Interviewer: The target is a response regulatory domain-containing protein from Chloroflexota: MVAYGTNRNINELQTVLIISRDVELVSLWETFFEQKNYRVVSEATAVRGLQSAQMLTPALILLNFDGSLPLEEQLEICQSVRLTTDGTLILLAPERDKLEIAKYYRAGVDEYISTPISPMALVIKCVTWLARQDWIVPRRQPIQVFV

The starting nanobody, numbered sequentially along its chain, is: QVQLVESGGGLVQPGGSLRLSCAASGSSFSLSMTGWYRQAPGKQRELVAHILNDESTLYADSVKGRFTISRDNAKNTVYLQMNSLKPEDTAVYYCNELTRYRTGPGRYGGSRYSSWGQGTQVTVSS

Predicted structure:
Amino acid sequence: MVAYGTNRNINELQTVLIISRDVELVSLWETFFEQKNYRVVSEATAVRGLQSAQMLTPALILLNFDGSLPLEEQLEICQSVRLTTDGTLILLAPERDKLEIAKYYRAGVDEYISTPISPMALVIKCVTWLARQDWIVPRRQPIQVFV
Amino acid sequence: QVQLVESGGGLVQPGGSLRLSCAASGSSFSLSMTGWYRQAPGKQRELVAHILNDESTLYADSVKGRFTISRDNAKNTVYLQMNSLKPEDTAVYYCNELTRYRTGPGRYGGSRYSSWGQGTQVTVSS
Repeated sequence: MVAYGTNRNINELQTVLIISRDVELVSLWETFFEQKNYRVVSEATAVRGLQSAQMLTPALILLNFDGSLPLEEQLEICQSVRLTTDGTLILLAPERDKLEIAKYYRAGVDEYISTPISPMALVIKCVTWLARQDWIVPRRQPIQVFV
Repeated sequence: QVQLVESGGGLVQPGGSLRLSCAASGSSFSLSMTGWYRQAPGKQRELVAHILNDESTLYADSVKGRFTISRDNAKNTVYLQMNSLKPEDTAVYYCNELTRYRTGPGRYGGSRYSSWGQGTQVTVSS
């Protein structure tokens, strides 16, 4: 199996990091992701989320803004998360105009999703991103099989 | 490789102030993030504040309005100004620098390189 390139060790679960203050949505998301065999870590604040991203190197970060933060602070958080980890960065926020959405992408967001969205629909979108990560971690890094 | 030296800790009374310094040595990079962390006895290390090369900052809620992080790029030094100190701020304070280089809008390449200093003790006691 080592000869098949960079496939993950079958005993190693991918980590999803959720950064959100919405306890009820987080509980639903955790349930759905765990049913799909992901390890889930949840943090209520950006600062705790950044610390977890550095320690865990998550495969996907779900960043949920409820509209209470100014856009500038949201962009600073996105940029910091992107700098901290290579994981897929999914941003949930209320509806934004095209110019504001472009700022999210320049900050390193992989997909912006306007809220509301059903919890299951969101998990399916995230899992689709995770499944498409059949790519080798950036070509600038050697392909490694660590067993 | 970046080497970090923290300084400026000490004993201070409640309501007092201290200024911590994190001096970095090594190659200059286009993007970095420097964070101050603290670890109180019996607790996990926690992020207190961080600053990016463009001087964007984030603070833990427990220190907002009291602590200010800043950088002096000419000296390769990041500072943490701590005002209105409380006994709860007692901890060993560590700086950490994360260095990456930018390969495009919102994209970074190369190894994620993280360095820690040895820490500086801050004690706030009446």

Designer: Every structure and binding effect here is computed, and none is measured.

Interviewer: In the binder, CDR2 Leu58 packs against target Ile77, while CDR3 Arg100 rests on target Leu83 and forms a salt bridge with Asp86. Would L58R with R100P tighten or loosen the predicted grip?

Designer: Loosen it greatly, with no reliable pose. Proline cannot make that salt bridge, and arginine brings charge to a hydrophobic contact; either could be responsible.

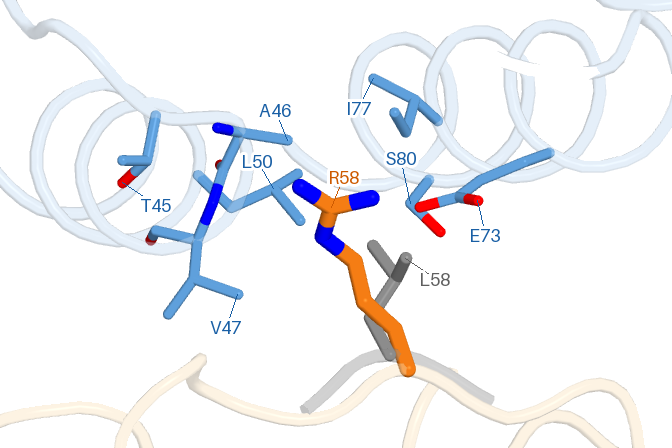
L58R overlaid on the earlier pose near target Val47, Leu50 and Ile77, with the old side chain gray, the new one orange and target residues blue. Only one of the repeated predictions is pictured each time, with dashes for its possible hydrogen bonds; the description keeps to bonds found in a majority of the models.

Interviewer: Next come L31Y and M33A in CDR1, with L52F and D54S in CDR2. Leu31 has no steady partner, Met33 packs on target Leu83, Leu52 sits against target Gln79, and Asp54 grazes it. Does the set help or harm predicted binding?

Designer: It harms it badly. Phe52 meets target Glu76, Ile77 and Ser80, and Ser54 hydrogen-bonds to Glu76, but Tyr31 and Ala33 hardly reach the target. The pose shifts, costing framework Arg45 its backbone bond to target Gln51. New contacts may not repay a disturbed fit.

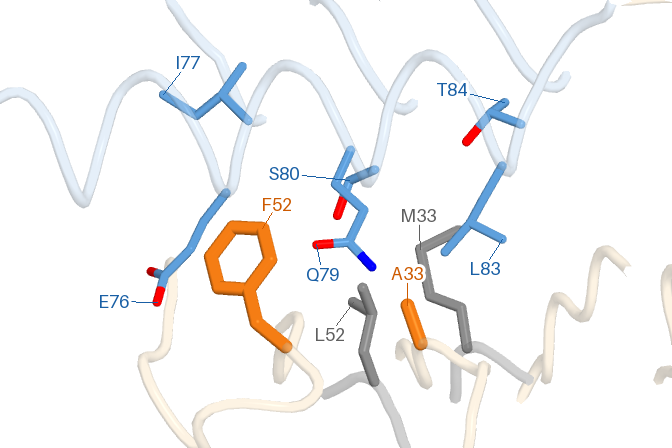
L52F and M33A beside target Glu76, Ile77, Ser80 and Leu83.

Interviewer: Take D54S with Y113R, which replaces a CDR3 tyrosine lacking steady contact. Is this variant predicted to be the better binder?

Designer: No, predicted comparable, so the starting design remains the incumbent. Neither new residue engages the target, which probably explains the tolerance.

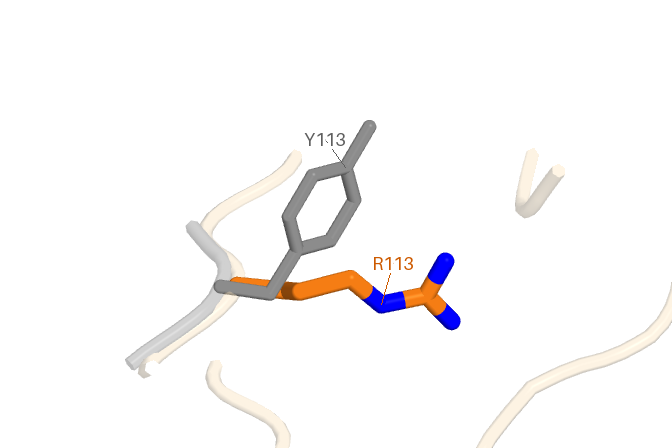
Y113R, with no target residue close enough to draw.

Interviewer: In CDR3, Leu98 packs on target Thr84, and Tyr108 on target Arg82 and Leu83. Would L98P with Y108E tighten or loosen the modelled hold?

Designer: Loosen it sharply, leaving no dependable pose. Proline may distort the loop, and glutamate lacks the ring that covers those helical residues.

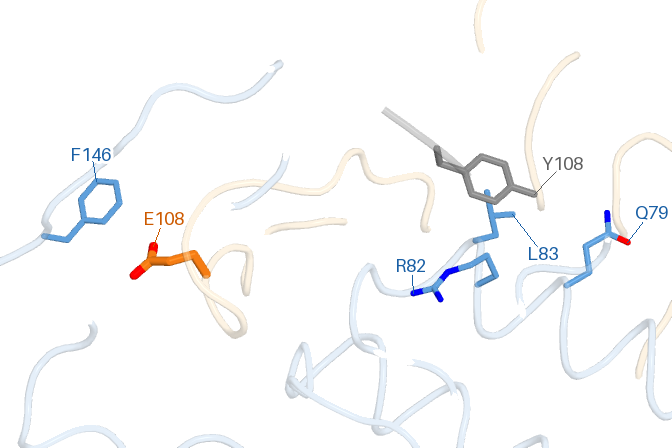
Y108E overlaid on the earlier pose near target Gln79, Arg82 and Leu83.

Interviewer: CDR2 His50 touches target Leu50 and hydrogen-bonds to Ser80; CDR3 Pro105 brushes target Arg106. Tell me plainly whether H50Y with P105V helps or harms in the predictions.

Designer: It harms, severely, and the placement becomes uncertain. Tyrosine may be too long for histidine's niche, though valine could also alter the loop.

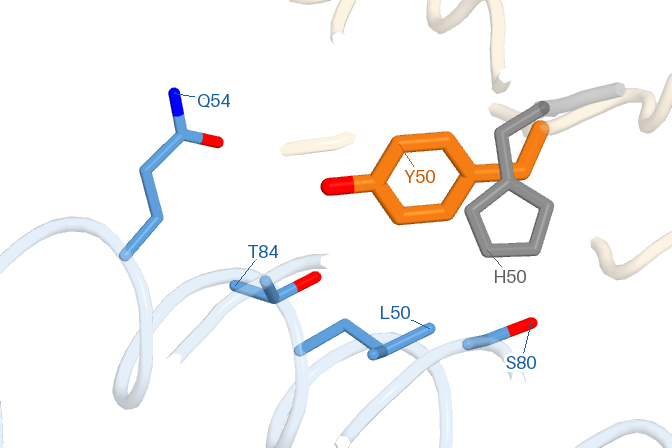
H50Y among target Leu50, Gln54, Ser80 and Thr84.

Interviewer: L58F and Y108N change the leucine on target Ile77 and the tyrosine on target Arg82 and Leu83. Is that predicted to bind better?

Designer: No, far worse, without a convincing pose. Asparagine offers little packing surface, and phenylalanine may crowd its site.

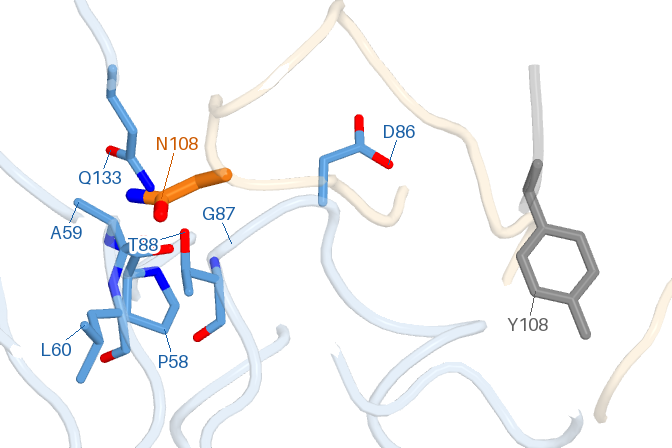
Y108N overlaid on the earlier pose, with target Leu60, Asp86 and Gly87.

Interviewer: What about Y108I at that same tyrosine, with D54S at the fringe near target Gln79? Is a tighter or looser grip expected?

Designer: Much looser. Neither replacement holds a contact, the pose moves, and binder His50 leaves target Leu50. Since D54S was tolerated earlier, suspicion falls on Y108I: hydrophobicity alone seems insufficient there.

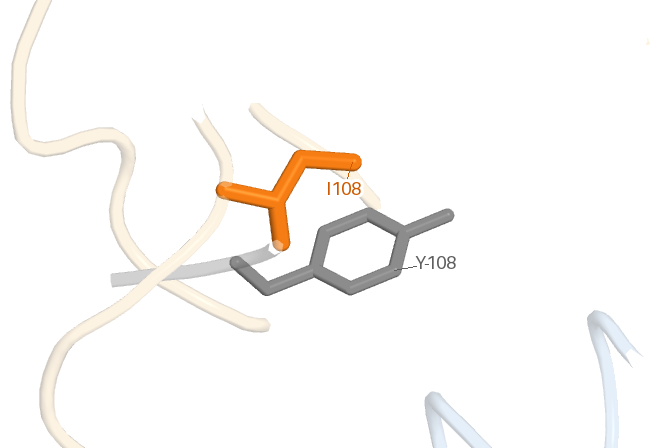
Y108I with the old binder overlaid on the new pose and no target residue within drawing range.

Interviewer: Neither CDR1 Leu31 nor CDR3 Ser114 has a steady target partner. Do L31D and S114E help or harm predicted binding?

Designer: They help, and this variant becomes the incumbent. Glu114 hydrogen-bonds to target Gln54, while Asp31 skims target Leu83. Binder Met33 now packs on target Ser80, and His50 trades its contact with target Leu50 for a bond to Glu76. Glutamate's longer reach plausibly contributes, though neither mutation is tested alone.

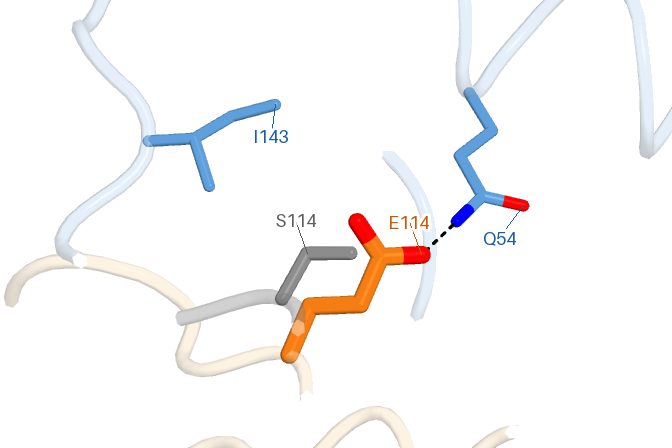
S114E near target Gln54 and Ile143.

Interviewer: On that incumbent, CDR2 Thr57 grazes target Glu76, and Leu58 packs on target Val47 and Ile77. Is T57A with L58F predicted to be the better binder?

Designer: No, predicted worse. Ala57 still grazes Glu76, and Phe58 spreads onto target Ala46, Leu50 and Glu76 as well. The contacts don't explain the decline; touching more need not mean fitting better.

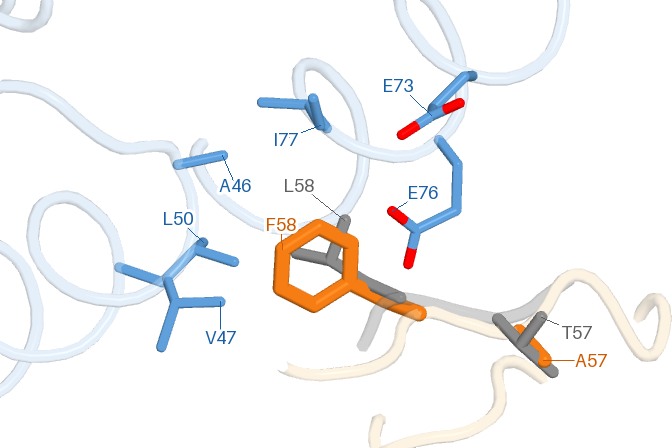
L58F and T57A near target Ala46, Val47, Leu50, Glu76 and Ile77.

Interviewer: Binder Met33 lies on target Ser80, and CDR3 Gly106 bonds backbone to backbone with target Arg106. Would M33Q with G106H tighten or loosen the computed grip?

Designer: Loosen it drastically; no trustworthy pose emerges. Glycine may permit a backbone shape that histidine resists, and glutamine adds polarity close to target Leu83.

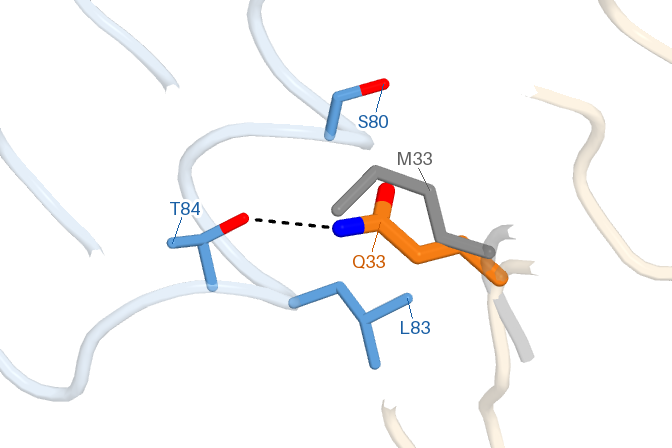
M33Q beside target Ser80, Leu83 and Thr84.

Interviewer: Binder His50 bonds to target Glu76 and Ser80, with Leu58 still on target Val47 and Ile77. Is H50K with L58F expected to help or harm?

Designer: To harm considerably, with no settled placement. This is a bigger loss than L58F showed alongside T57A, suggesting that flexible lysine substitutes poorly for histidine's ring, despite the acid nearby.

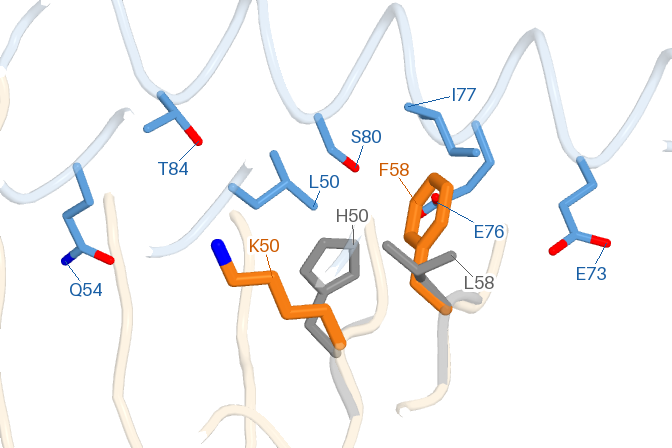
L58F and H50K overlaid on the earlier pose near target Leu50, Glu76, Ile77 and Ser80.

Interviewer: M33L and H50R replace the methionine on target Ser80 and that same hydrogen-bonding histidine. Is this variant predicted to bind better?

Designer: No, predicted far worse, and its pose is unreliable. Arginine may be too bulky here, although branched leucine could also fit badly.

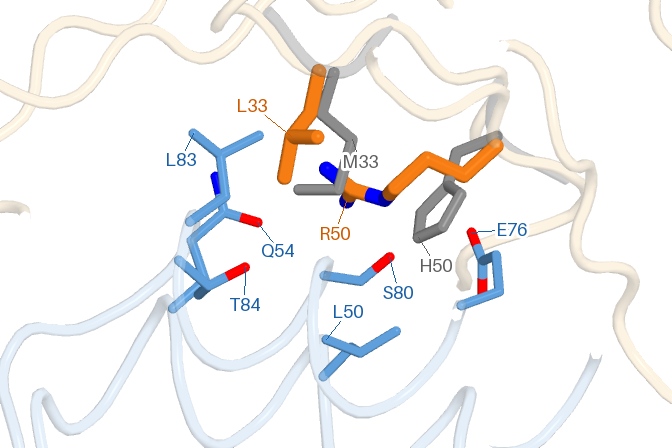
H50R and M33L overlaid on the earlier pose near target Leu50, Glu76, Ser80 and Leu83.

Interviewer: Consider M33F, D54T, G106S and Y108F. The old residues respectively touch target Ser80, graze Gln79, bond to Arg106's backbone, and cover Arg82 and Leu83. Would the modelled hold tighten or loosen?

Designer: Loosen markedly. In a shifted pose, Phe33 meets target Leu83, Thr54 and Ser106 have no steady partners, and Phe108 only brushes target Asp86. Tyrosine's hydroxyl or glycine's flexibility may matter, but the mutations can't be separated.

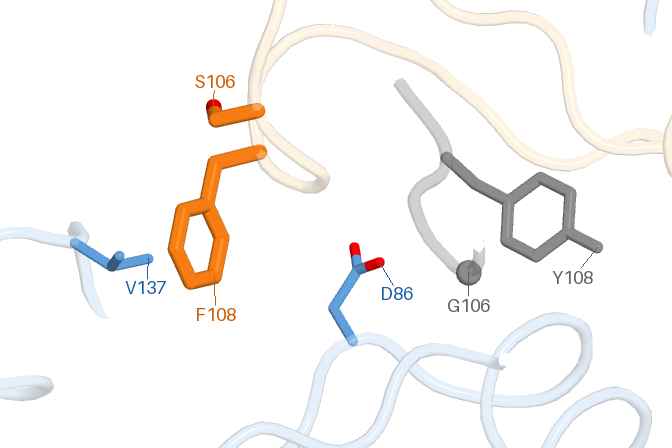
Y108F and G106S with the old binder overlaid on the new pose, near target Asp86 and Val137.

Interviewer: Binder Thr57 skims target Glu76. Arg100 packs on target Leu83, bonds to its backbone and pairs with Asp86. Do T57R and R100F help or harm in the predictions?

Designer: They do serious harm, leaving no credible pose. Phenylalanine could pack, but it supplies neither the charge nor the hydrogen-bond donors, a likely cost.

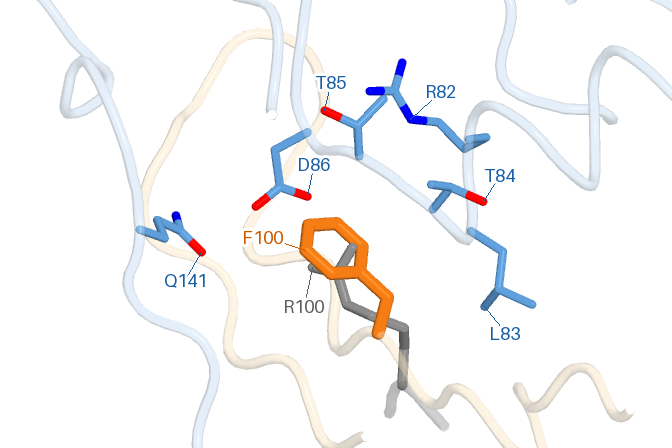
R100F overlaid on the earlier pose near target Arg82, Leu83 and Asp86.

Interviewer: Now H50L, L52M, L58R and R100S. These alter the binder's bonds to target Glu76 and Ser80, its packing on Glu76 and Gln79, its packing on Val47 and Ile77, and the Asp86 salt bridge. Is a better binder predicted?

Designer: No, a far worse one, with no clear placement. Leucine and serine cannot reproduce the polar links of histidine and arginine, but no single mutation can be blamed.

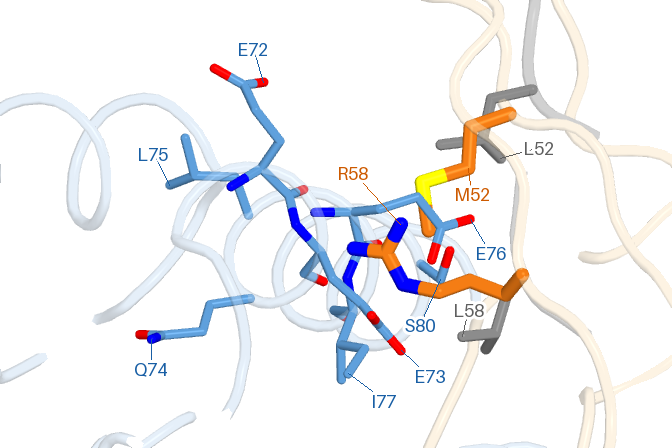
L58R and L52M overlaid on the earlier pose near target Glu73, Glu76, Ile77 and Ser80.

Interviewer: Binder Met33 packs on target Ser80, and CDR2 Ser56 on target Glu76. Would M33A with S56G tighten or loosen the predicted grip?

Designer: Tighten it, making this the incumbent. Ala33 contacts target Leu83, while Gly56 only skims Glu76. Binder His50 loses its Glu76 bond but packs on target Leu50 and Ser80, and Leu52 also reaches Ser80. Smaller residues may let their neighbors settle against the helices. M33A appeared in a much poorer variant too, so context seems to matter.

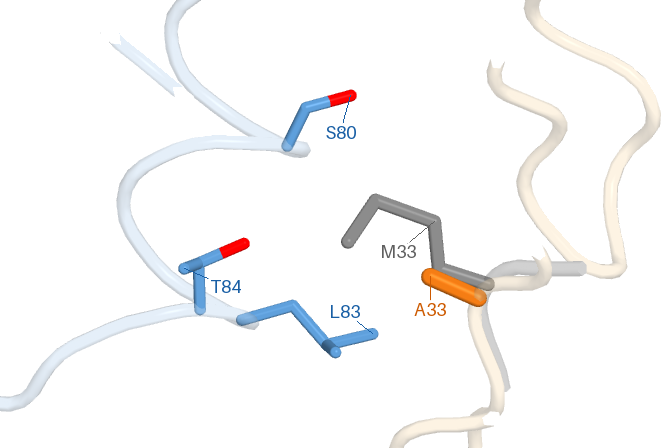
M33A beside target Ser80, Leu83 and Thr84.

Interviewer: Building on that, take T57I and Y59L in CDR2, with P105D and S111T in CDR3. Thr57 grazes target Glu76, Tyr59 grazes target Val47, Pro105 packs on target Arg106, and Ser111 has no steady partner. Is help or harm predicted?

Designer: Help, so all four are kept. Yet Leu59 and Asp105 only brush their old partners, and Ile57 and Thr111 make no steady contact. The pose shifts: framework Gln44 and Leu47 gain target Met55 and Leu50 respectively, while binder Tyr37 lets go of target Gln51 and Gln54, and Ala33 leaves Leu83. The benefit is probably indirect.

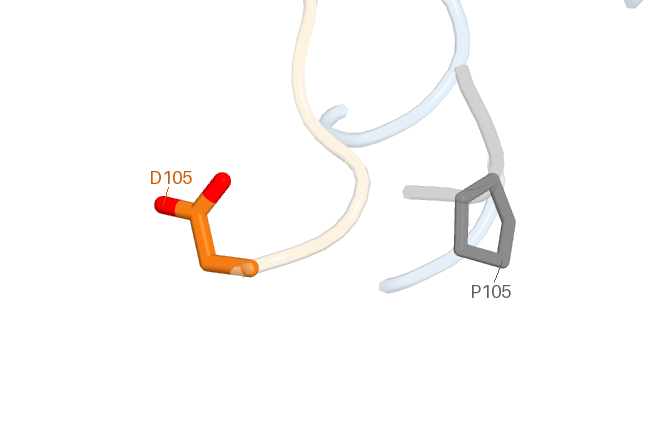
P105D with the old binder overlaid on the new pose and no target residue near enough to show.

Interviewer: Which design is best overall?

Designer: That one, carrying L31D, M33A, S56G, T57I, Y59L, P105D, S111T and S114E. It is predicted to bind far better than the start, with a confidently modelled interface. Its sequence is: QVQLVESGGGLVQPGGSLRLSCAASGSSFSDSATGWYRQAPGKQRELVAHILNDEGILLADSVKGRFTISRDNAKNTVYLQMNSLKPEDTAVYYCNELTRYRTGDGRYGGTRYESWGQGTQVTVSS

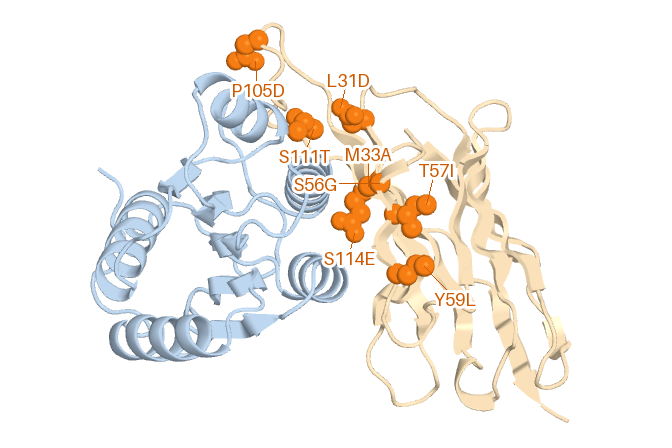
The final complex, with the target pale blue, the binder pale orange and side chains that differ from the start as orange spheres.

Interviewer: What does this target want from a binder?

Designer: The predictions favor leucines along its helices: binder Leu47 on target Val47, Leu50 and Gln51, Leu52 on Glu76 and Gln79, Leu58 on Ala46, and Leu98 on Leu83 and Thr84. They favor a compact hydrogen-bonding ring at binder His50, facing target Ser80, and a tyrosine at 108 that covers target Arg82 and Leu83 while bonding to Gln79. Binder Arg100 and Arg112 supply positive charge for Asp86 in the target's loop, and Glu114 offers an acceptor to target Gln54.

Small residues at binder positions 33 and 56 work together in these models. The predictions discourage replacing His50, Arg100, Tyr108 or Gly106, and putting bulk or charge at 58. Those lessons come from combined mutations, so each is an inference, but the gains all come from leaving those positions intact and adjusting their surroundings.